# Side chains at the interface of a nanobody and an S24/S26 peptidase domain

The starting design is a nanobody (VHH) modelled against a peptidase S24/S26A/S26B/S26C domain-containing protein from Burkholderiaceae. All structures and binding outcomes here come from prediction, with nothing measured in an assay.

Target sequence, possibly a single domain: MDEFVYVPRYDLQETATGLWPDDEKAKFTMAFRRYWVENYLHARPEDLSVLRVHGDSMYPVLHDGDNILINHAFTSPQDGIYVIRVDGQVLVKRLQRLHGPFLRVISANPDYPPYEVPIEDANDQRGFAVIGRVV

Starting binder: QVKLQQSGGGLVQPGGSLRLSCAASESISSFDYLGWYRQAPGNQRELVATINSRGRPAYADSVKGRFTISRDNAKNTVYLQMNNLEPGDTAVYYCNLLRYGENGESKRYWGQGTQVTVSS

Predicted structure:
């Protein structure tokens, strides 16, 4: 077993379609200790990507230019921070599952008020889609 | 700036019906979601019904089968038909239009609110 795992790194502005980012868009990989990934994150290395954040919707929790670790195994939204696609834009948002068929989309930045969408739309590849969970 | 004018509402007996209207100052076809929220005294505002840009509606469990959201693009108006009303439906109802901007962030627009009271 290798001591390190190598995770592809993407820039958020280099968004993918309904499929998660093309390997040709990755500029480099980031190394993580296998022990940390498997025993601290409880994740498979093949499910991980690193994404460079753009914008201010999660300010002050995330800053423009921050690197975040995404676990693509988590596309059924629960409470947490996720990477989503909206109208071809890749964004980082907190998602909150409400009672009934609704999902609340929350920015940390108060300039972007929260809103609600049908949870069924989270699987719609042409509009709103959940890409993965920020870990 | 989008302006929303609500109409309809009022006092009705249990089992009765009302139709709420929300007229927009610009084309409603430019919006990603059209919806109705309600807020009863002492409660948080809750989403009751929404319709996406493709015309697919979604409803809170408490109103499913009784309420129908619809849109008329020619009149720039969204409607909420409320049938078989119950006292628990008593609230101020707000229309809300949601549009994603060029940066993917949402912009929301609210109507002024309309009181619905269901009482014998």
């Amino acid at each position: 077993m290798d001591e390190f795992v190598y995770v592809p790194r993407y820039d958020l502005q280099e968004t993918a379609t309904g499929l998660w980012p093309d390997d040709e868009k990755a500029k480099f990989t980031m190394a993580f200790r296998r022990y940390w990934v498997e025993n601290y994150l409880h994740a498979r290395p093949e499910d991980l990507s690193v994404l460079r954040v753009h914008g201010d919707s999660m300010y002050p929790v995330l800053h423009d230019g921050d690197n975040i670790l995404i676990n693509h195994a988590f596309t059924s939204p629960q409470d947490g921070i996720y990477v989503i696609r909206v109208d071809g834009q890749v964004l980082v948002k907190r998602l909150q599952r409400l009672h009934g068929p609704f999902l609340r989309v929350i920015s940390a930045n108060p300039d972007y008020p929260p809103y609600e969408v049908p949870i069924e739309d989270a699987n719609d590849q042409r509009g709103f889609a959940v890409i993965g969970r920020v870990v | 700036q989008v302006k929303l004018q609500q109409s309809g509402g009022g006092l009705v007996q249990p089992g009765g019906s009302l139709r709420l209207s929300c007229a927009a100052s610009e084309s409603i076809s430019s919006f990603d979601y059209l919806g109705w929220y309600r807020q009863a005294p002492g409660n948080q505002r809750e989403l009751v019904a929404t319709i996406n840009s493709r015309g697919r509606p979604a409803y809170a469990d408490s109103v499913k089968g009784r309420f129908t959201i619809s849109r008329d693009n020619a009149k720039n108006t969204v409607y909420l038909q409320m049938n078989n009303l119950e006292p628990g439906d008593t609230a101020v109802y707000y229309c809300n239009l949601l549009r994603y901007g060029e940066n993917g962030e949402s912009k929301r627009y609210w109507g002024q609110g309309t009181q619905v009271t269901v009482s014998s």

Residues are numbered sequentially along each chain, without an antibody numbering scheme.

The binder's CDR3 loop lies across target V86, Q89, K93, Y112 and Y115. Y33 in CDR1 rests on target V117, P118 and D121, while CDR2 arginines pair with the acidic E120, D121 and D124. In the framework, L47 meets target F102 and Y37 hydrogen-bonds to target E116.

Every replacement is in the binder. Each variant is built on and compared with the parent sequence, meaning the best design so far.

## 1. Positions 52 and 54

What follows from N to A at position 52 together with R to V at position 54?

Result: Predicted affinity decreases sharply. In the parent's CDR2, N52 grazes target D121, and R54 forms a salt bridge with D124 despite the like charge of target R126 nearby. The variant cannot be placed reliably on the target. Removing polar groups beside an acidic patch may be the cause, but neither replacement is isolated.

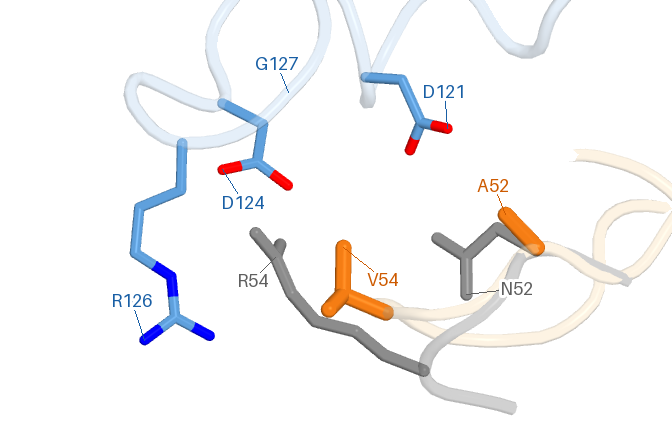
N to A at 52 and R to V at 54, overlaid on the parent's pose near D121, D124 and R126, with old side chains gray, new ones orange and target residues blue. Only one of the repeated predictions is pictured each time, with dashes for its possible hydrogen bonds; a bond that most other predictions lack is treated as absent in the text.

## 2. Position 106

How does S to L at position 106 fare?

Result: It brings a large predicted loss. S106 in CDR3 lies against target Y115, whereas the leucine variant has no dependable pose. A longer, branched side chain may not fit here.

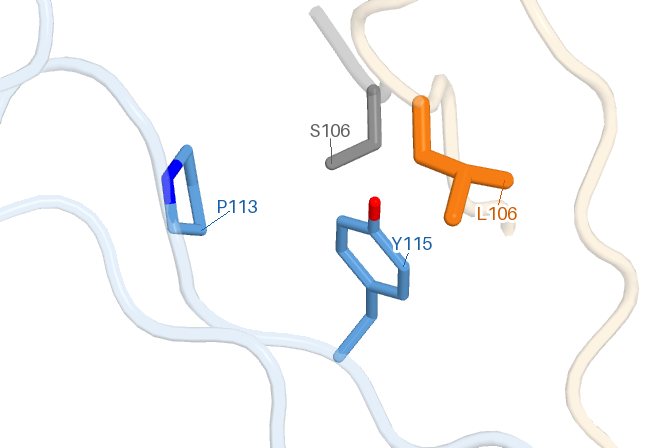
S to L at 106, beside target P113 and Y115.

## 3. Position 102

What does E to Y at position 102 do?

Result: Predicted affinity is essentially unchanged. E102 in CDR3 hydrogen-bonds to target Q89 through the backbone, while tyrosine only brushes Q89. Binder G101, N103 and G104 gain backbone hydrogen bonds to Q89, and E105 loses its salt bridge with target K93. These shifts may offset one another.

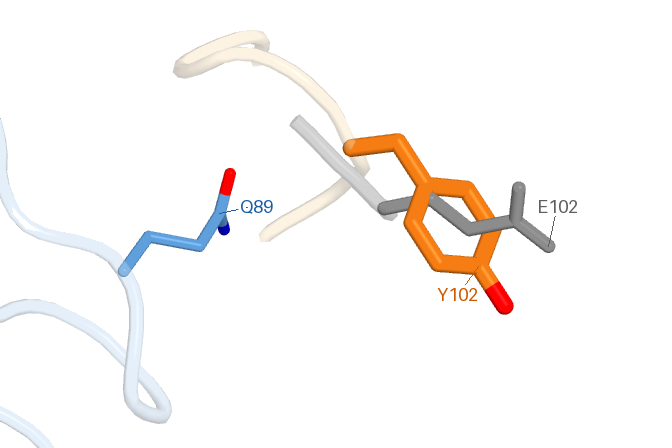
E to Y at 102, near target Q89.

## 4. Positions 103 and 106

What comes of N to D at position 103 with S to P at position 106?

Result: The variant is superior by the score and becomes the parent sequence. In CDR3, N103 skims target Q89, L91 and Y112, and D103 skims just Q89 and L91. P106 lies against target Y115, as serine did.

Such similar contacts do not explain the gain. Proline is more compact than leucine and may stiffen the loop, while aspartate may suit the region around target K93, but neither can be credited alone.

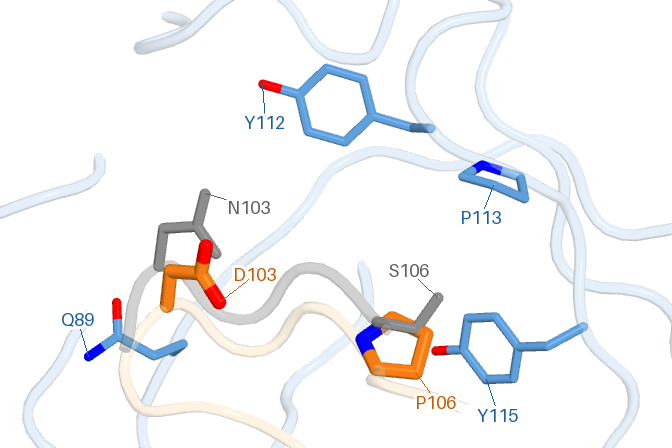
N to D at 103 and S to P at 106, with target Q89, Y112 and Y115.

## 5. Position 100

What is the effect of Y to R at position 100?

Result: Predicted affinity decreases. Y100 in CDR3 sits against target V86 and Y115 and hydrogen-bonds to the latter. Arginine keeps V86 and forms a salt bridge with target D87, but leaves Y115. The new charge pair apparently cannot make up for the ring's packing and hydrogen bond.

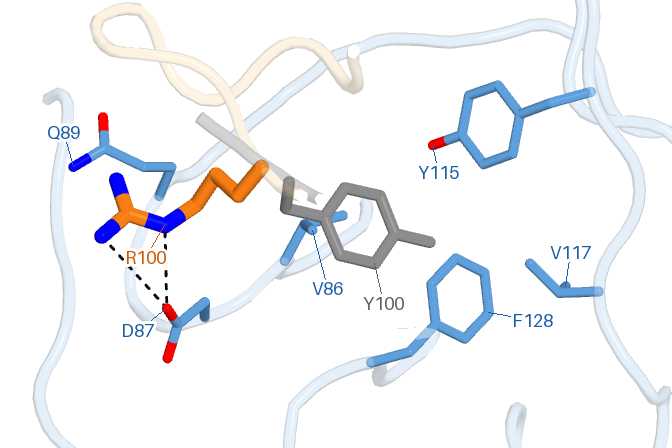
Y to R at 100, among target V86, D87 and Y115.

## 6. Position 32

How does D to E at position 32 compare?

Result: The prediction holds level. D32 in CDR1 is close to the negative charge of target D87, and the longer glutamate approaches D121 and D124 instead. One repulsion seems to be traded for another.

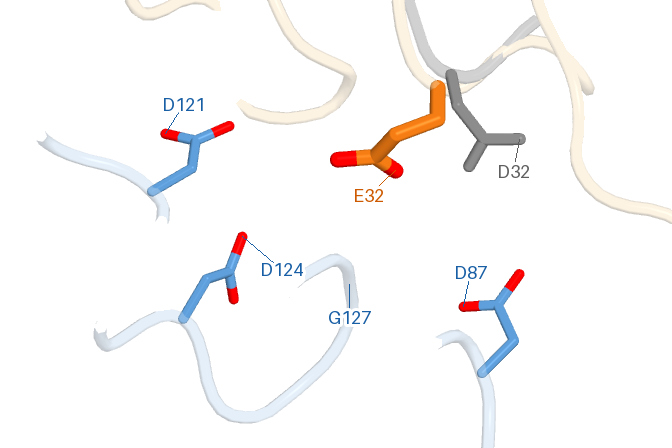
D to E at 32, with target D87, D121 and D124.

## 7. Position 98

What happens with L to I at position 98?

Result: There is no clear predicted gain or loss. Both side chains rest on target Y115 from the base of CDR3. They match in size and hydrophobicity, and the branching point seems to matter little.

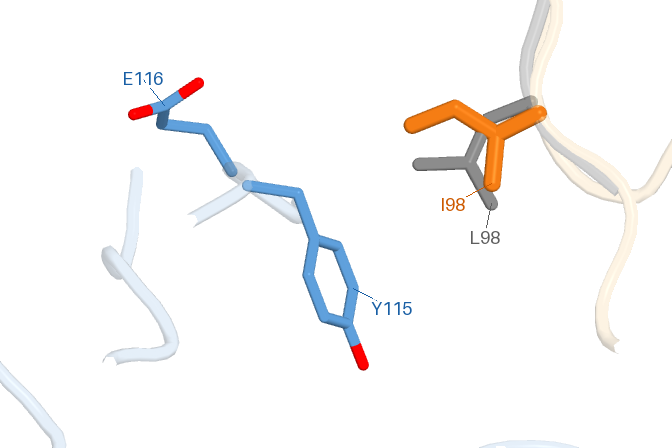
L to I at 98, beside target Y115 and E116.

## 8. Positions 102 and 103

How do E to N at position 102 and D to F at position 103 fare together?

Result: The variant is inferior by the score. Before and after, position 102 grazes target Q89, and 103 grazes Q89 and L91. Binder E105, however, loses its salt bridge with target K93. Removing the acids or adding a ring may unsettle the loop, though the replacements cannot be separated here.

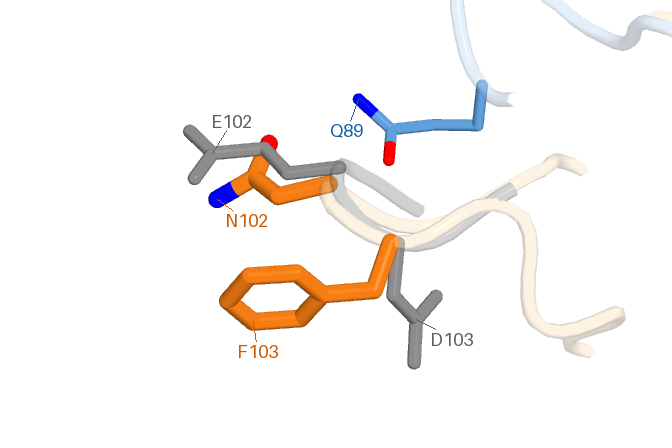
E to N at 102 and D to F at 103, near target Q89.

## 9. Position 105

What does E to H at position 105 change?

Result: Predicted affinity stays about the same. E105 in CDR3 pairs with the charge of target K93 and lies against Y112. Histidine keeps Y112, adds packing on L91 and hydrogen-bonds to K93, which together appear to substitute for the salt bridge.

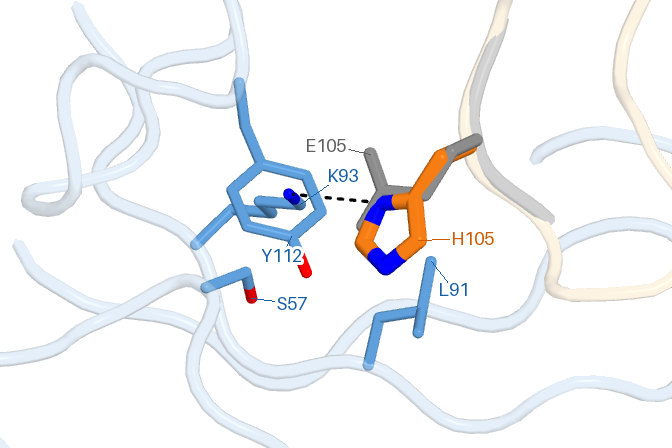
E to H at 105, among target L91, K93 and Y112.

## 10. Position 103

What follows from D to Y at position 103?

Result: This is a predicted loss. Like aspartate, tyrosine makes only glancing contact with target Q89 and L91, and the bridge from binder E105 to target K93 disappears. As with phenylalanine, a bulky ring may disturb the loop without gaining useful packing. The missing bridge is an incomplete explanation, since variant 3 loses it at no clear cost.

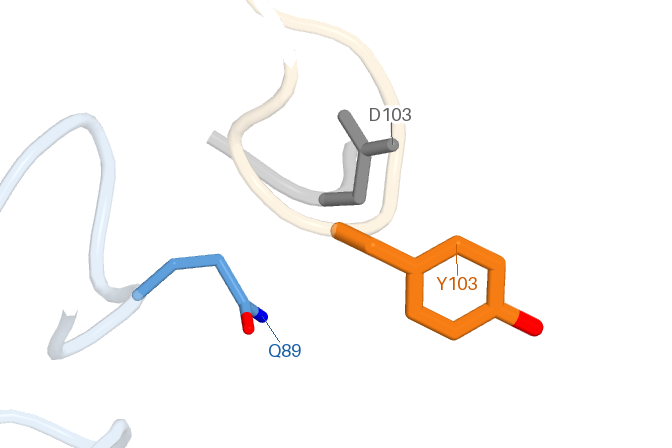
D to Y at 103, near target Q89.

## 11. Position 33

How does Y to M at position 33 fare?

Result: The variant is level with the parent by the score. Y33 in CDR1 covers target V117, P118 and D121 and hydrogen-bonds to D121. Methionine retains only the V117 and P118 packing, and binder T50 comes away from P118. The tyrosine's hydrogen bond thus seems dispensable.

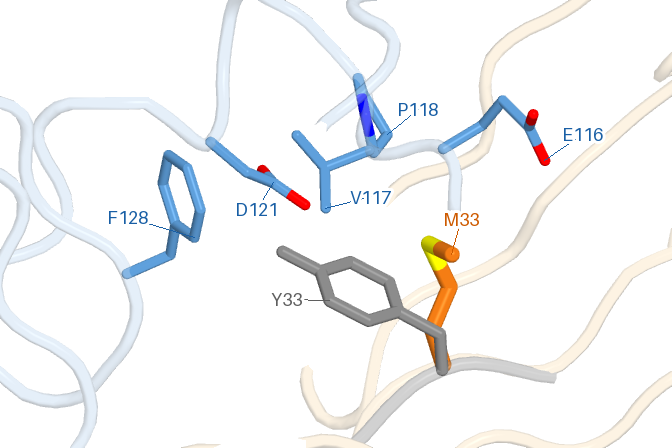
Y to M at 33, facing target V117, P118 and D121.

## 12. Positions 54 and 59

What comes of R to I at position 54 with Y to D at position 59?

Result: The predicted loss is large. In the parent's CDR2, R54 bridges to target D124, and Y59 lightly touches target P101 and F102. No trustworthy pose emerges for the variant. Like variant 1, it makes position 54 hydrophobic, which suggests that the arginine matters, although both variants carry another replacement.

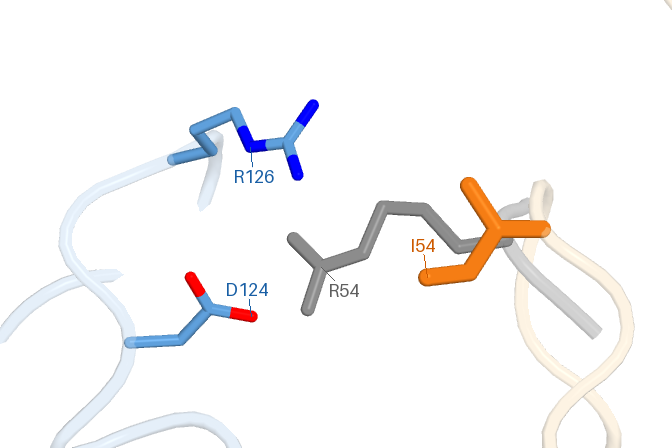
R to I at 54, overlaid on the parent's pose near target D124 and R126.

## 13. Positions 33 and 103

What happens with Y to Q at position 33 and D to N at position 103?

Result: Predicted affinity hardly moves. Glutamine gives up tyrosine's contacts with target V117, P118 and D121 and hydrogen-bonds to the backbone of E116. Binder T50 again leaves P118. N103 skims target Q89 and L91 as aspartate does. Unless the replacements cancel out, neither the ring at 33 nor the charge at 103 is essential.

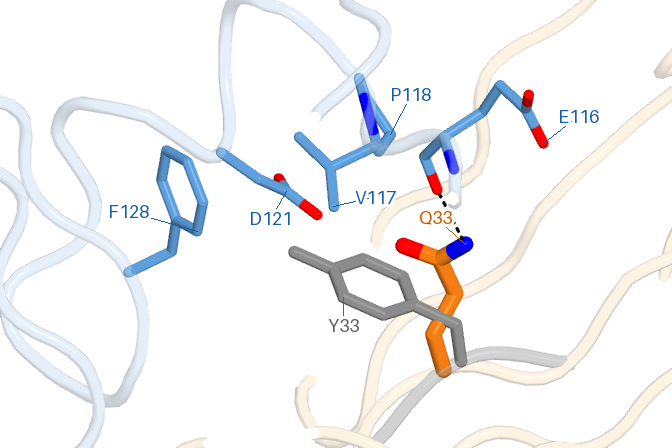
Y to Q at 33, with target E116, V117, P118 and D121.

## 14. Position 32

What is the effect of D to R at position 32?

Result: Predicted affinity increases, and this variant becomes the parent sequence. Where D32 places a like charge beside target D87, arginine forms a salt bridge with it, although binder A58 loses contact with target P118. Turning repulsion into attraction is the likely reason, consistent with glutamate bringing no gain.

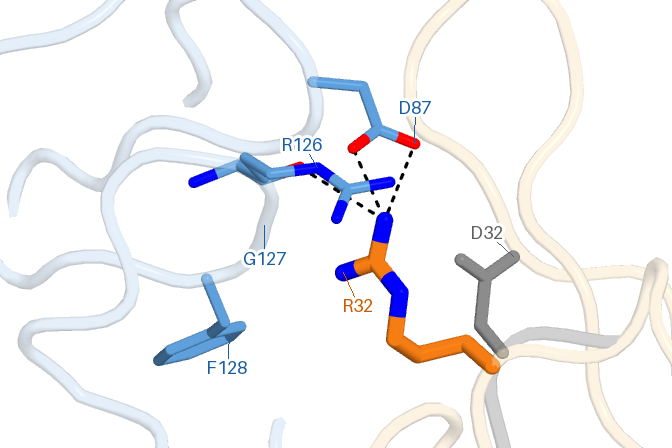
D to R at 32, with target D87, R126 and F128.

## 15. Position 102

How does E to S at position 102 compare?

Result: The prediction is much the same. Glutamate and serine both lie at the fringe of target Q89, so this side chain probably contributes little. Binder R54 gains a salt bridge with target D121, without evident benefit.

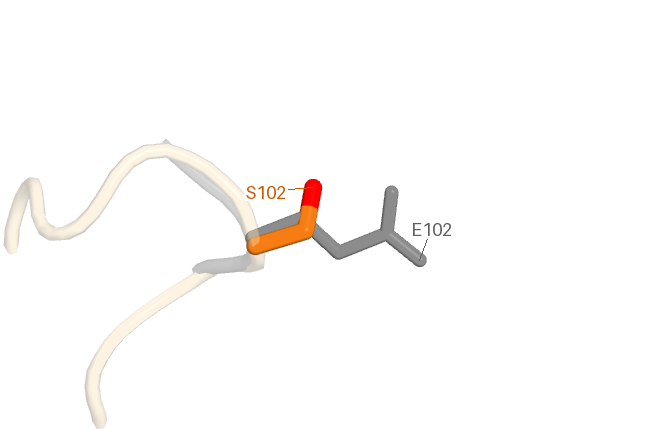
E to S at 102, with no target residue near enough to draw.

## 16. Position 108

What does R to Q at position 108 do?

Result: The score rates variant and parent about equal. R108 in CDR3 hydrogen-bonds to the backbone of target P114, lies on Y115 and forms a salt bridge with E116. Glutamine keeps only the backbone bond, while binder A58 regains target P118. Either that compensates, or the lost contacts add little.

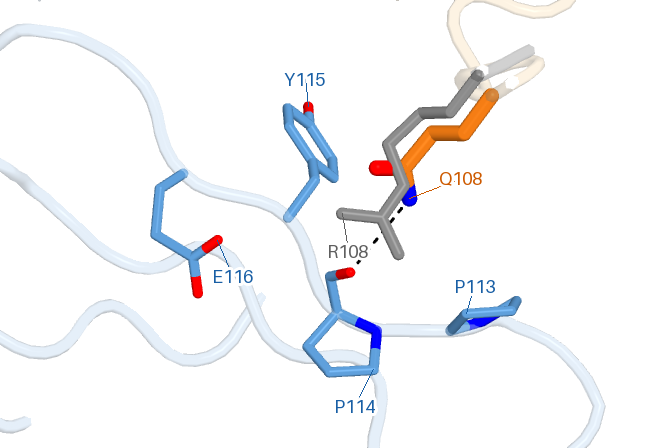
R to Q at 108, beside target P114, Y115 and E116.

## The resulting design

The best design is variant 14, which carries D to R at position 32, N to D at position 103 and S to P at position 106. It is superior to the start by the score, and its interface is predicted with confidence.

Final binder: QVKLQQSGGGLVQPGGSLRLSCAASESISSFRYLGWYRQAPGNQRELVATINSRGRPAYADSVKGRFTISRDNAKNTVYLQMNNLEPGDTAVYYCNLLRYGEDGEPKRYWGQGTQVTVSS

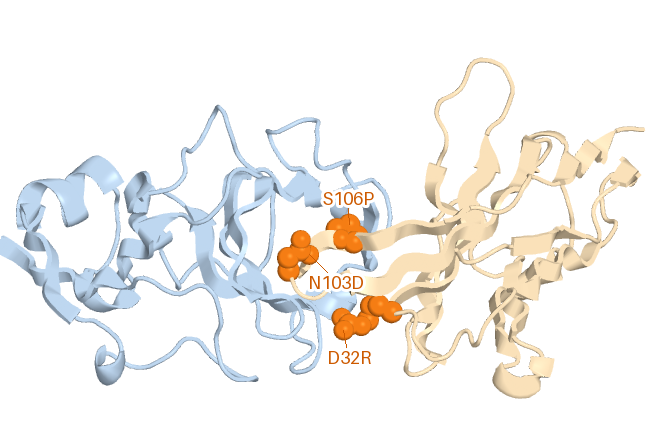
The final complex, with the target pale blue, the binder pale orange and side chains that differ from the start as orange spheres.

## What does this target want from a binder?

The predictions favor packing around target Y115: tyrosine at binder position 100, leucine or isoleucine at 98, and a compact residue at 106, where proline accompanies D103 in the best design.

They also favor positive charge facing the target's acids. Binder R32 pairs with D87, and R54, with less direct evidence, is worth keeping opposite D124. Binder R56 meets E120, and framework Y37 and L47 meet E116 and F102, though these contacts are untested.

Binder position 105 accepts glutamate or histidine to engage target K93 and Y112. Positions 33, 102 and 108 tolerate the alternatives tried, and 103 suits a small polar residue.

The predictions disfavor leucine at 106, arginine at 100, aromatic rings at 103 and the paired CDR2 replacements that remove R54. At position 32, an acid forgoes the predicted gain that arginine brings.